# Nanobody design against a Simiduia CENP-V/GFA protein

The target is a CENP-V/GFA domain-containing protein from Simiduia, possibly just one domain of it. The binding site spans strands, loops and a helical stretch, mixing aromatic, aliphatic and charged side chains.

Target sequence: MHKSEERTLNRKAECCCGQLSVEVYGEPYLHSICHCSDCKKRTGSAFGISSYFKKDAVIAQSGKTDQYSFYHKEKNHEQIRHFCSSCGTTLYWYVSSFPDLVGIAGGCFIEDSLGEPTYSISHGGKLPWVRISEDIETNA

Starting nanobody (VHH): QVQLVESGGGLVQAGGSLRLSCAASGSIANAILMGWYRQAPGKQRELVAAIFSNGLLLYADSVKGRFTLSRDNAKNTVYLQMNSLKPEDTAVYYCNVYKNRAYWGQGTQVTVSS

Backbone model:
Amino acid sequence: MHKSEERTLNRKAECCCGQLSVEVYGEPYLHSICHCSDCKKRTGSAFGISSYFKKDAVIAQSGKTDQYSFYHKEKNHEQIRHFCSSCGTTLYWYVSSFPDLVGIAGGCFIEDSLGEPTYSISHGGKLPWVRISEDIETNA
Amino acid sequence: QVQLVESGGGLVQAGGSLRLSCAASGSIANAILMGWYRQAPGKQRELVAAIFSNGLLLYADSVKGRFTLSRDNAKNTVYLQMNSLKPEDTAVYYCNVYKNRAYWGQGTQVTVSS
Repeated sequence: MHKSEERTLNRKAECCCGQLSVEVYGEPYLHSICHCSDCKKRTGSAFGISSYFKKDAVIAQSGKTDQYSFYHKEKNHEQIRHFCSSCGTTLYWYVSSFPDLVGIAGGCFIEDSLGEPTYSISHGGKLPWVRISEDIETNA
Repeated sequence: QVQLVESGGGLVQAGGSLRLSCAASGSIANAILMGWYRQAPGKQRELVAAIFSNGLLLYADSVKGRFTLSRDNAKNTVYLQMNSLKPEDTAVYYCNVYKNRAYWGQGTQVTVSS
């Protein structure tokens, strides 16, 4: 029951159209801003936000996905992305570097429930006009 | 750049123990993940044990209770204590550190004879 003094942390992430969703409990093992080229292309944005949870922290999943598998050259690992069959949102993925974890798109958590990333990584790809809060640890 | 050098592999009889060491050039104190993978002939490389930057540990089910991962940031070294070894633990063991990307050692052979 009491693993910490914090409240129970159930969080839901969903795609743009809402048909694909995932619910997790607890805190992520890794919560980062990633400036690599693949994250920018995945999101069509200045960076991606990745949150990694243990697979057994997933308490519910629903909806239909299609998959995209590739070798991530910059990260030197394999990745399998699951994206919404209807709207195309990439909601979660698996990487060979963290085989017991699921990565979830941080920007897809509803009600801003996830909080701040603790790392900002792959700064070789960071756009020069993006400024990262001093509270977030940067890693090249 | 991170360079990783494994040591401690070898031939051991079933039920025996080995301790693997991985010395890193450069600091591993802020690595996101560090640990050990292994690859047997004809199989894919698989995770054995890892430690995350927040201190959480992850072990493959096949090694839980037998293997212990530890690190010494002051010495830039990651250790894998392998007890109660079985023939199915025979593989090349690779040290892995993830910072901005995955870095790999050259591998050290562990052979467990029946």

All structures and outcomes here are computed, and none comes from measurement. Numbering is sequential along each chain, with no antibody scheme. Swaps are always in the binder, and each variant is made from the baseline, the best design so far.

## 1. Positions 52, 58 and 102

This variant has isoleucine in place of Phe52, tryptophan in place of Leu58 and serine in place of Ala102. In CDR2, Phe52 packs against target Tyr29, Phe98 and Leu101, and Leu58 against target Asp100. CDR3's Ala102 shares a backbone hydrogen bond with target Lys75.

The modeled complex suggests that these swaps loosen binding. No reliable pose emerges, so the cause is unclear.

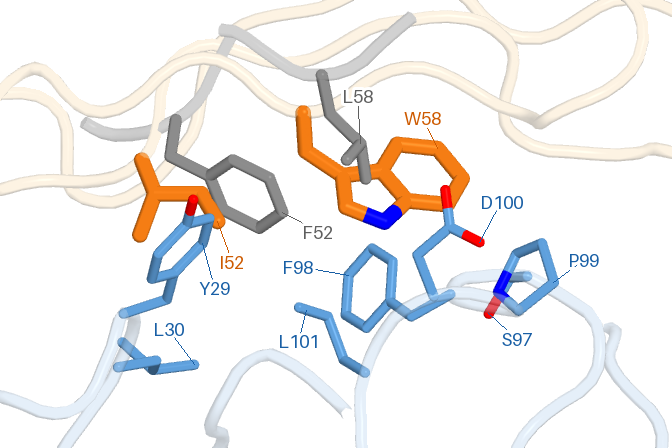
Tryptophan 58 and isoleucine 52 near target Tyr29, Phe98 and Asp100, with old side chains gray, new ones orange and target residues blue. Here and below, any dashes link polar atoms that lie close in one sampled model; the text counts only contacts that most of the models share.

## 2. Positions 54 and 98

Tryptophan goes in place of Asn54 (CDR2), which hydrogen-bonds to the target's Tyr29 backbone. Histidine goes in place of Tyr98 (CDR3), which rests on target Ser97 and Phe98.

Versus the baseline, the variant is predicted to bind worse. Its pose is uncertain, but tryptophan may be too bulky, or histidine too polar.

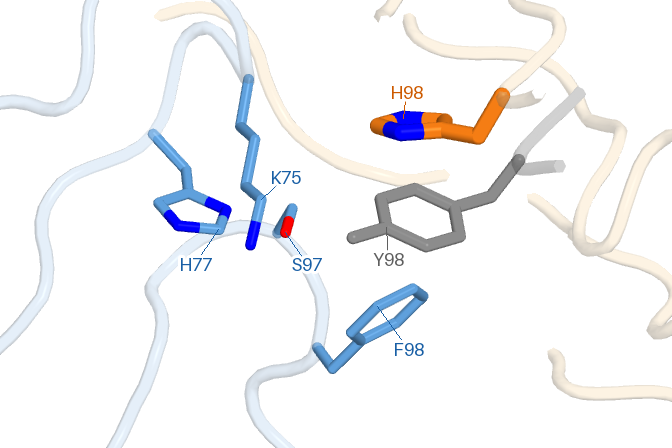
Histidine in place of Tyr98, near target Lys75, His77, Ser97 and Phe98.

## 3. Positions 58 and 98

Histidine in place of Tyr98 returns, now with serine in place of Leu58, the neighbor of target Asp100.

Per the model, the pair probably lowers affinity. There is no dependable pose, though both swaps shrink the available greasy surface, which could weaken packing.

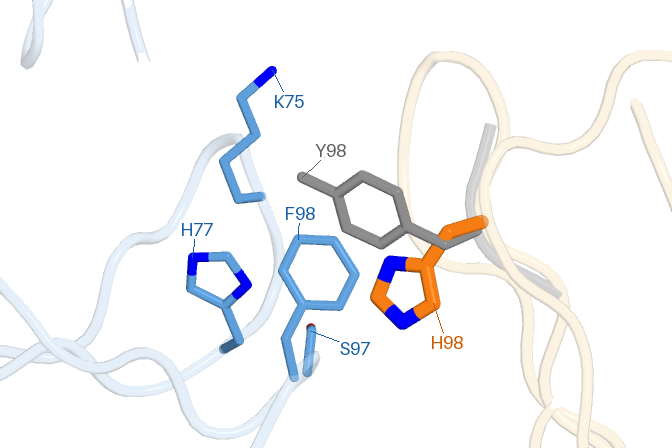
Histidine 98 laid onto the baseline pose, near target His77, Ser97 and Phe98.

## 4. Positions 32 and 52

This variant puts valine in place of Ile32 (CDR1), which touches target Leu30, and threonine in place of Phe52, the ring against target Tyr29, Phe98 and Leu101.

The modeled complex suggests little change in binding, and the baseline stays. The pose is unresolved, but the outcome cautions against calling Phe52 indispensable.

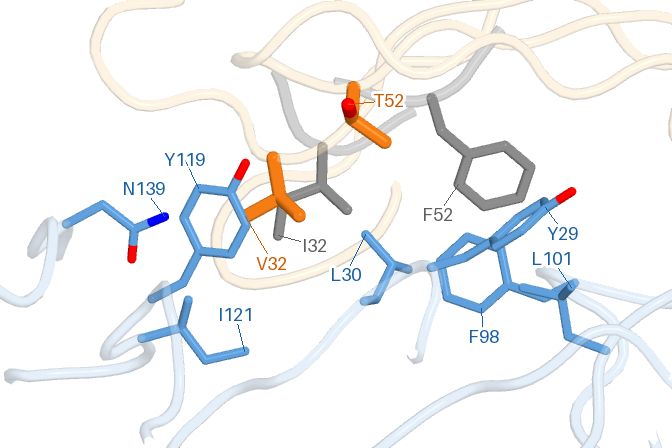
Valine 32 and threonine 52 near target Tyr29, Leu30, Phe98 and Leu101.

## 5. Positions 58 and 98

Valine goes in place of Leu58, beside target Asp100, and phenylalanine in place of Tyr98, beside target Ser97 and Phe98.

Versus the baseline, the variant is expected to bind about equally well, and it is not kept. Valine only grazes target Tyr29, while phenylalanine retains tyrosine's partners and adds target Lys75. The hydroxyl seems dispensable.

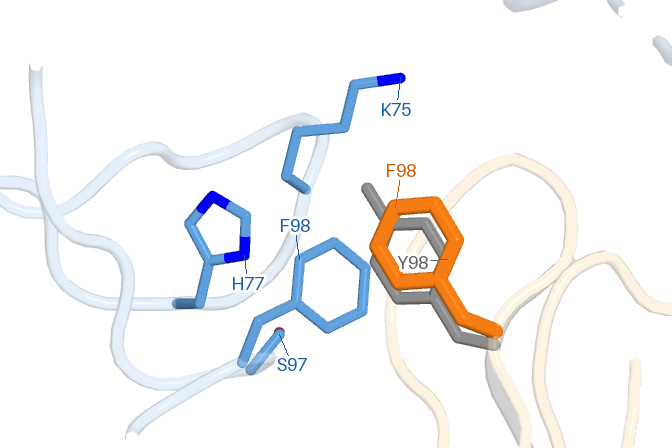
Phenylalanine in place of Tyr98, near target Lys75, Ser97 and Phe98.

## 6. Positions 54 and 100

Tryptophan in place of Asn54, the partner of target Tyr29, joins methionine in place of Asn100 (CDR3). Asn100 touches target Ala140 and hydrogen-bonds through its backbone to target Lys75.

Per the model, affinity probably drops. No trustworthy pose explains why. Both variants with tryptophan 54 lose ground, although neither tests it alone.

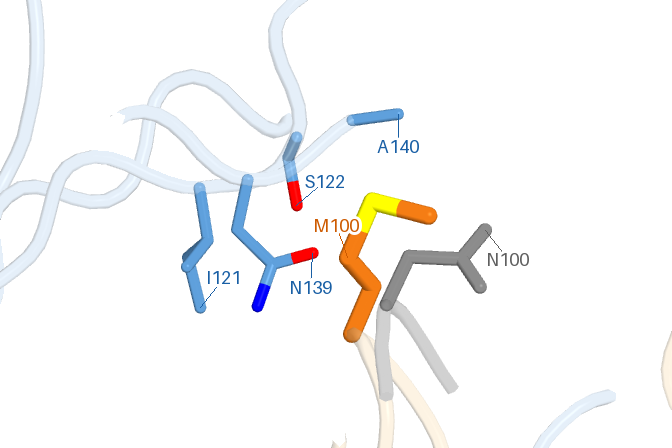
Methionine in place of Asn100, near target Ser122, Asn139 and Ala140.

## 7. Positions 32, 56 and 101

The swaps are asparagine in place of Ile32, valine in place of Leu56 (CDR2) and threonine in place of Arg101 (CDR3). The old residues lie against target Leu30, Tyr29 and Lys75, respectively.

The modeled complex suggests looser binding. With the pose in doubt, one can only guess that a polar amide suits the nonpolar Leu30 poorly.

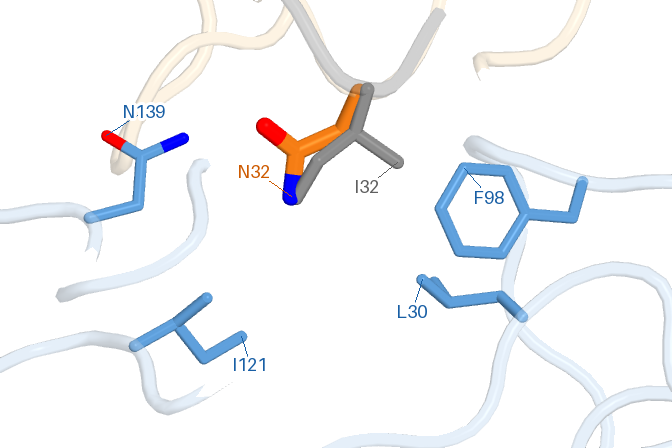
Asparagine 32 laid onto the baseline pose, near target Leu30 and Ile121.

## 8. Position 32

The only swap is leucine in place of Ile32, which contacts target Leu30.

Versus the baseline, this variant is predicted to bind better, and it becomes the new baseline. Leucine packs against target Tyr119 and Ile121. Binder Asn54 gains a hydrogen bond to the target's Pro28 backbone and binder Arg101 meets target Asn76, while binder Ser53 loses its bond to target Tyr119. Branching farther from the backbone probably lets leucine fit this hydrophobic patch better.

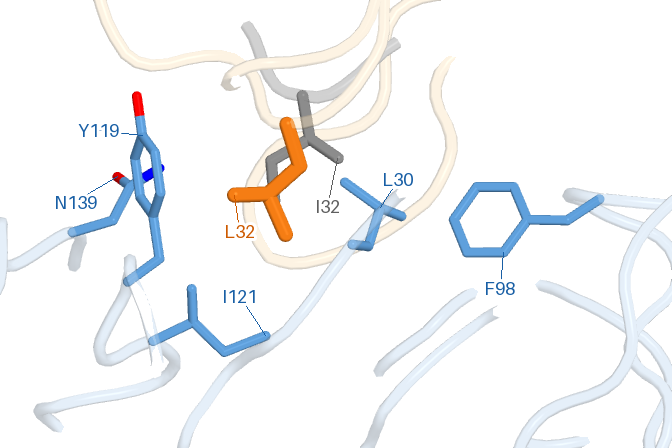
Leucine in place of Ile32, near target Leu30, Tyr119 and Ile121.

## 9. Positions 56 and 98

Arginine goes in place of Leu56, which leans on target Tyr29. Phenylalanine goes in place of Tyr98, now against target His77, Ser97 and Phe98.

Per the model, the pair probably boosts affinity, and both swaps carry forward. Arginine still packs on Tyr29 and hydrogen-bonds to the target's Glu27 backbone, while phenylalanine adds target Lys75. Binder Asn100 gains a bond to the target's Ser122 backbone, and binder Asn54 loses its bond to Pro28. Arginine's long stem and polar tip may suit a ring with exposed backbone nearby, though neither swap is tested alone.

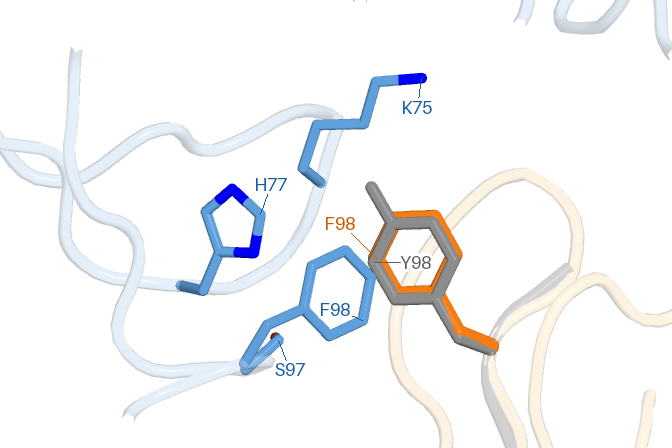
Phenylalanine in place of Tyr98, near target Lys75, His77, Ser97 and Phe98.

## 10. Positions 33 and 54

This variant has glutamine in place of Leu33 (CDR1), which touches target Phe98, and glycine in place of Asn54, bonded to the target's Tyr29 backbone.

The modeled complex suggests tighter binding, so this becomes the baseline. Glutamine keeps the Phe98 contact, glycine makes no lasting contact, and binder Leu32 picks up target Leu30. The contacts leave the gain largely unexplained, but glycine may let CDR2 bend more easily.

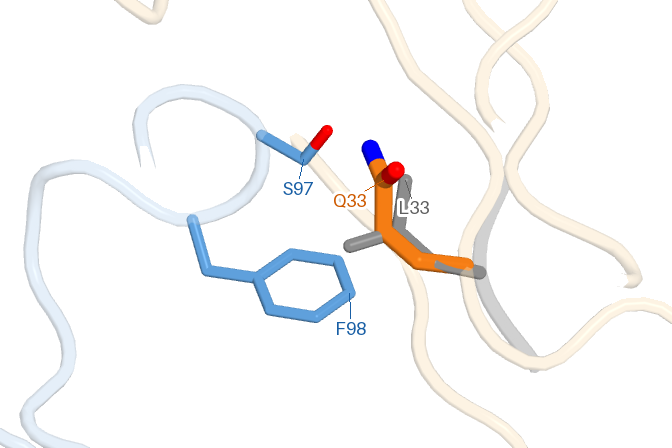
Glutamine in place of Leu33, near target Ser97 and Phe98.

## 11. Positions 57, 100 and 102

The swaps are methionine in place of Leu57 (CDR2), arginine in place of Asn100 and threonine in place of Ala102. Leu57 grazes target Tyr29, Asn100 hydrogen-bonds to target Lys75, Ser122 and Ala140, and Ala102's backbone bonds to target Lys75 and Asn76.

Versus the baseline, the variant is expected to bind worse. Methionine and threonine preserve the old contacts, but arginine only brushes target Glu74 and Lys75. Binder Leu47 gains target Asp100, binder Leu32 loses target Leu30, and binder Lys64 nears target Lys54. Repulsion between positive charges may contribute.

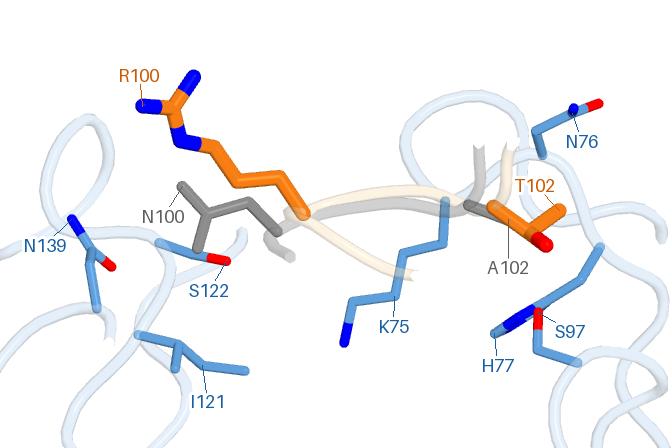
Threonine 102 and arginine 100 near target Lys75, Asn76 and Ser122.

## 12. Positions 32 and 56

Phenylalanine goes in place of Leu32, which contacts target Leu30, Tyr119 and Ile121. Glutamine goes in place of Arg56, which lies on target Tyr29 and bonds to the target's Glu27 and Pro28 backbone.

Per the model, affinity probably falls sharply. Phenylalanine keeps leucine's partners and adds target Ser32, while glutamine stays on Tyr29 and bonds to that residue's backbone instead. The ring may crowd its patch, or the shorter glutamine may fall short of the Glu27 loop.

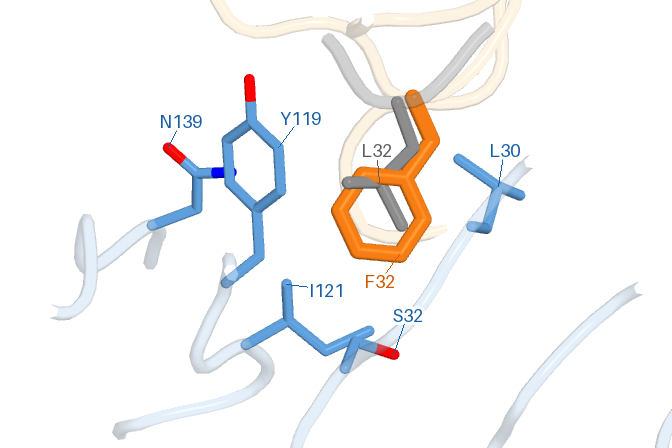
Phenylalanine in place of Leu32, near target Leu30, Ser32, Tyr119 and Ile121.

## 13. Positions 31 and 98

This variant puts threonine in place of Ala31 (CDR1), which skims target Tyr119, and aspartate in place of binder Phe98, which packs against target Lys75, His77, Ser97 and Phe98.

The modeled complex suggests much looser binding. Threonine's backbone hydrogen-bonds to Tyr119 and aspartate forms a salt bridge with Lys75, but the ring's packing is gone. A charge pair probably cannot replace that nonpolar surface.

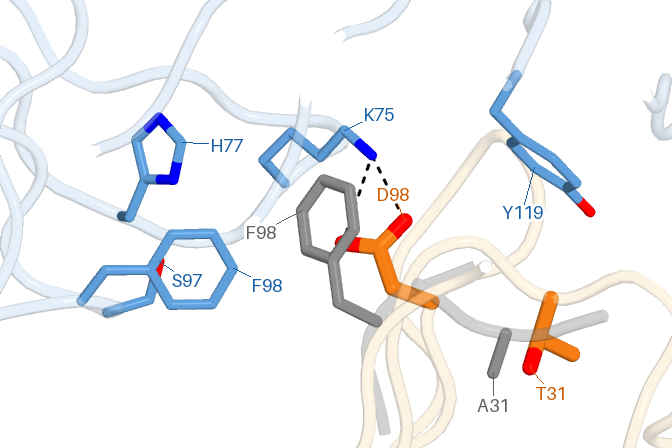
Aspartate 98 and threonine 31 near target Lys75, Phe98 and Tyr119.

## 14. Position 57

The single swap is phenylalanine in place of Leu57, which has only glancing contact with target Tyr29.

Versus the baseline, predicted binding is about the same, and leucine stays. The ring also just skirts Tyr29, suggesting that this position lies at the interface's edge.

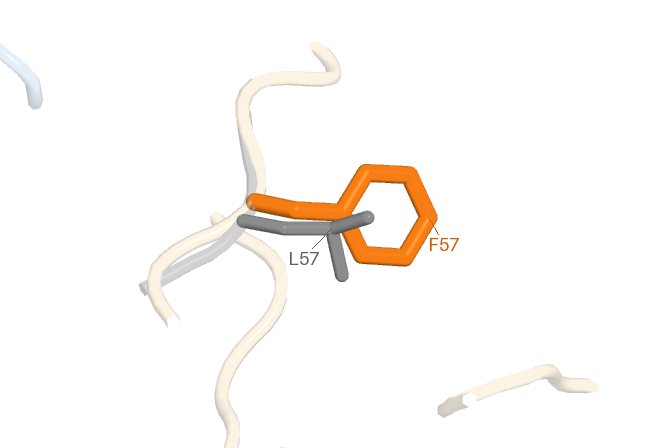
Phenylalanine in place of Leu57, with no target residue close enough to draw.

## 15. Positions 34, 53 and 100

The swaps are alanine in place of Met34 (CDR1), leucine in place of Ser53 (CDR2) and threonine in place of Asn100. Met34 has no persistent target contact, Ser53 touches target Tyr119, and Asn100 hydrogen-bonds to target Lys75, Ser122 and Ala140.

Per the model, the trio probably boosts affinity, and all three are kept. Leucine packs against target Tyr119 and Asn139, alanine stays out of contact, and threonine only brushes target Glu74 and Lys75. Binder Gln33 bonds to the target's Ser97 backbone and binder Leu47 gains target Asp100, while binder Leu32 loses target Leu30 and Tyr119. Leucine 53's packing may help, but no swap is isolated. Asn100's bonds appear expendable, so losing them is unlikely to explain variant 11 alone.

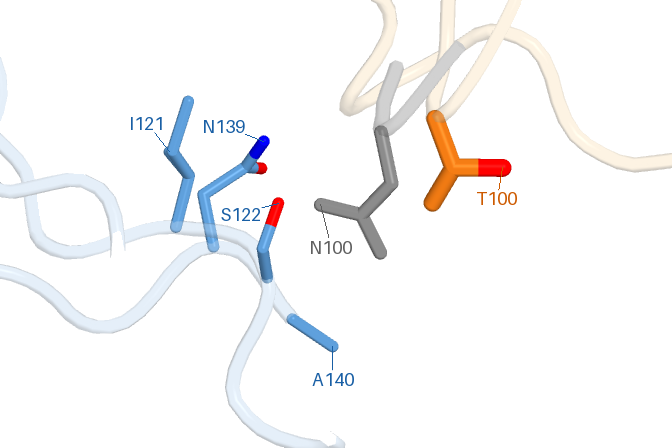
Threonine in place of Asn100, near target Ser122, Asn139 and Ala140.

## The best design

Variant 15 is the best overall, with a confidently modeled interface and far better predicted binding than the start.

Final nanobody: QVQLVESGGGLVQAGGSLRLSCAASGSIANALQAGWYRQAPGKQRELVAAIFLGGRLLYADSVKGRFTLSRDNAKNTVYLQMNSLKPEDTAVYYCNVFKTRAYWGQGTQVTVSS

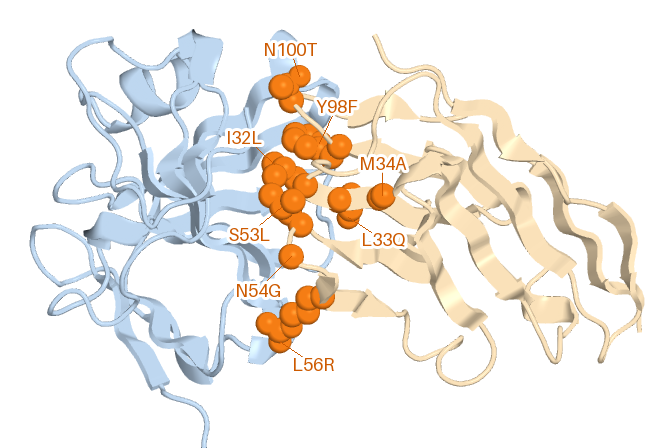
The whole final complex, with the target pale blue, the binder pale orange and side chains that differ from the start as orange spheres.

## What the target wants

The predictions favor nonpolar packing bordered by backbone hydrogen bonds. Binder position 98 prefers a six-membered aromatic ring against target Lys75, His77, Ser97 and Phe98. Position 32 prefers leucine near target Ile121, the only gain traced to a single swap.

Around target Tyr29, the best design uses binder Phe52, Leu58 and Arg56, whose tip reaches the target's Glu27 backbone. It also has leucine at 53 against target Tyr119, and glycine at 54. Binder Gln33 and framework Tyr37 bond to the target's Ser97 backbone, while binder Ala102's backbone holds target Lys75 and Asn76.

The predictions discourage histidine or aspartate at 98, asparagine or phenylalanine at 32, tryptophan at 54, valine or glutamine at 56, and methionine or arginine at 100, although each appears only alongside other swaps. Extra bulk at 57 brings no predicted benefit.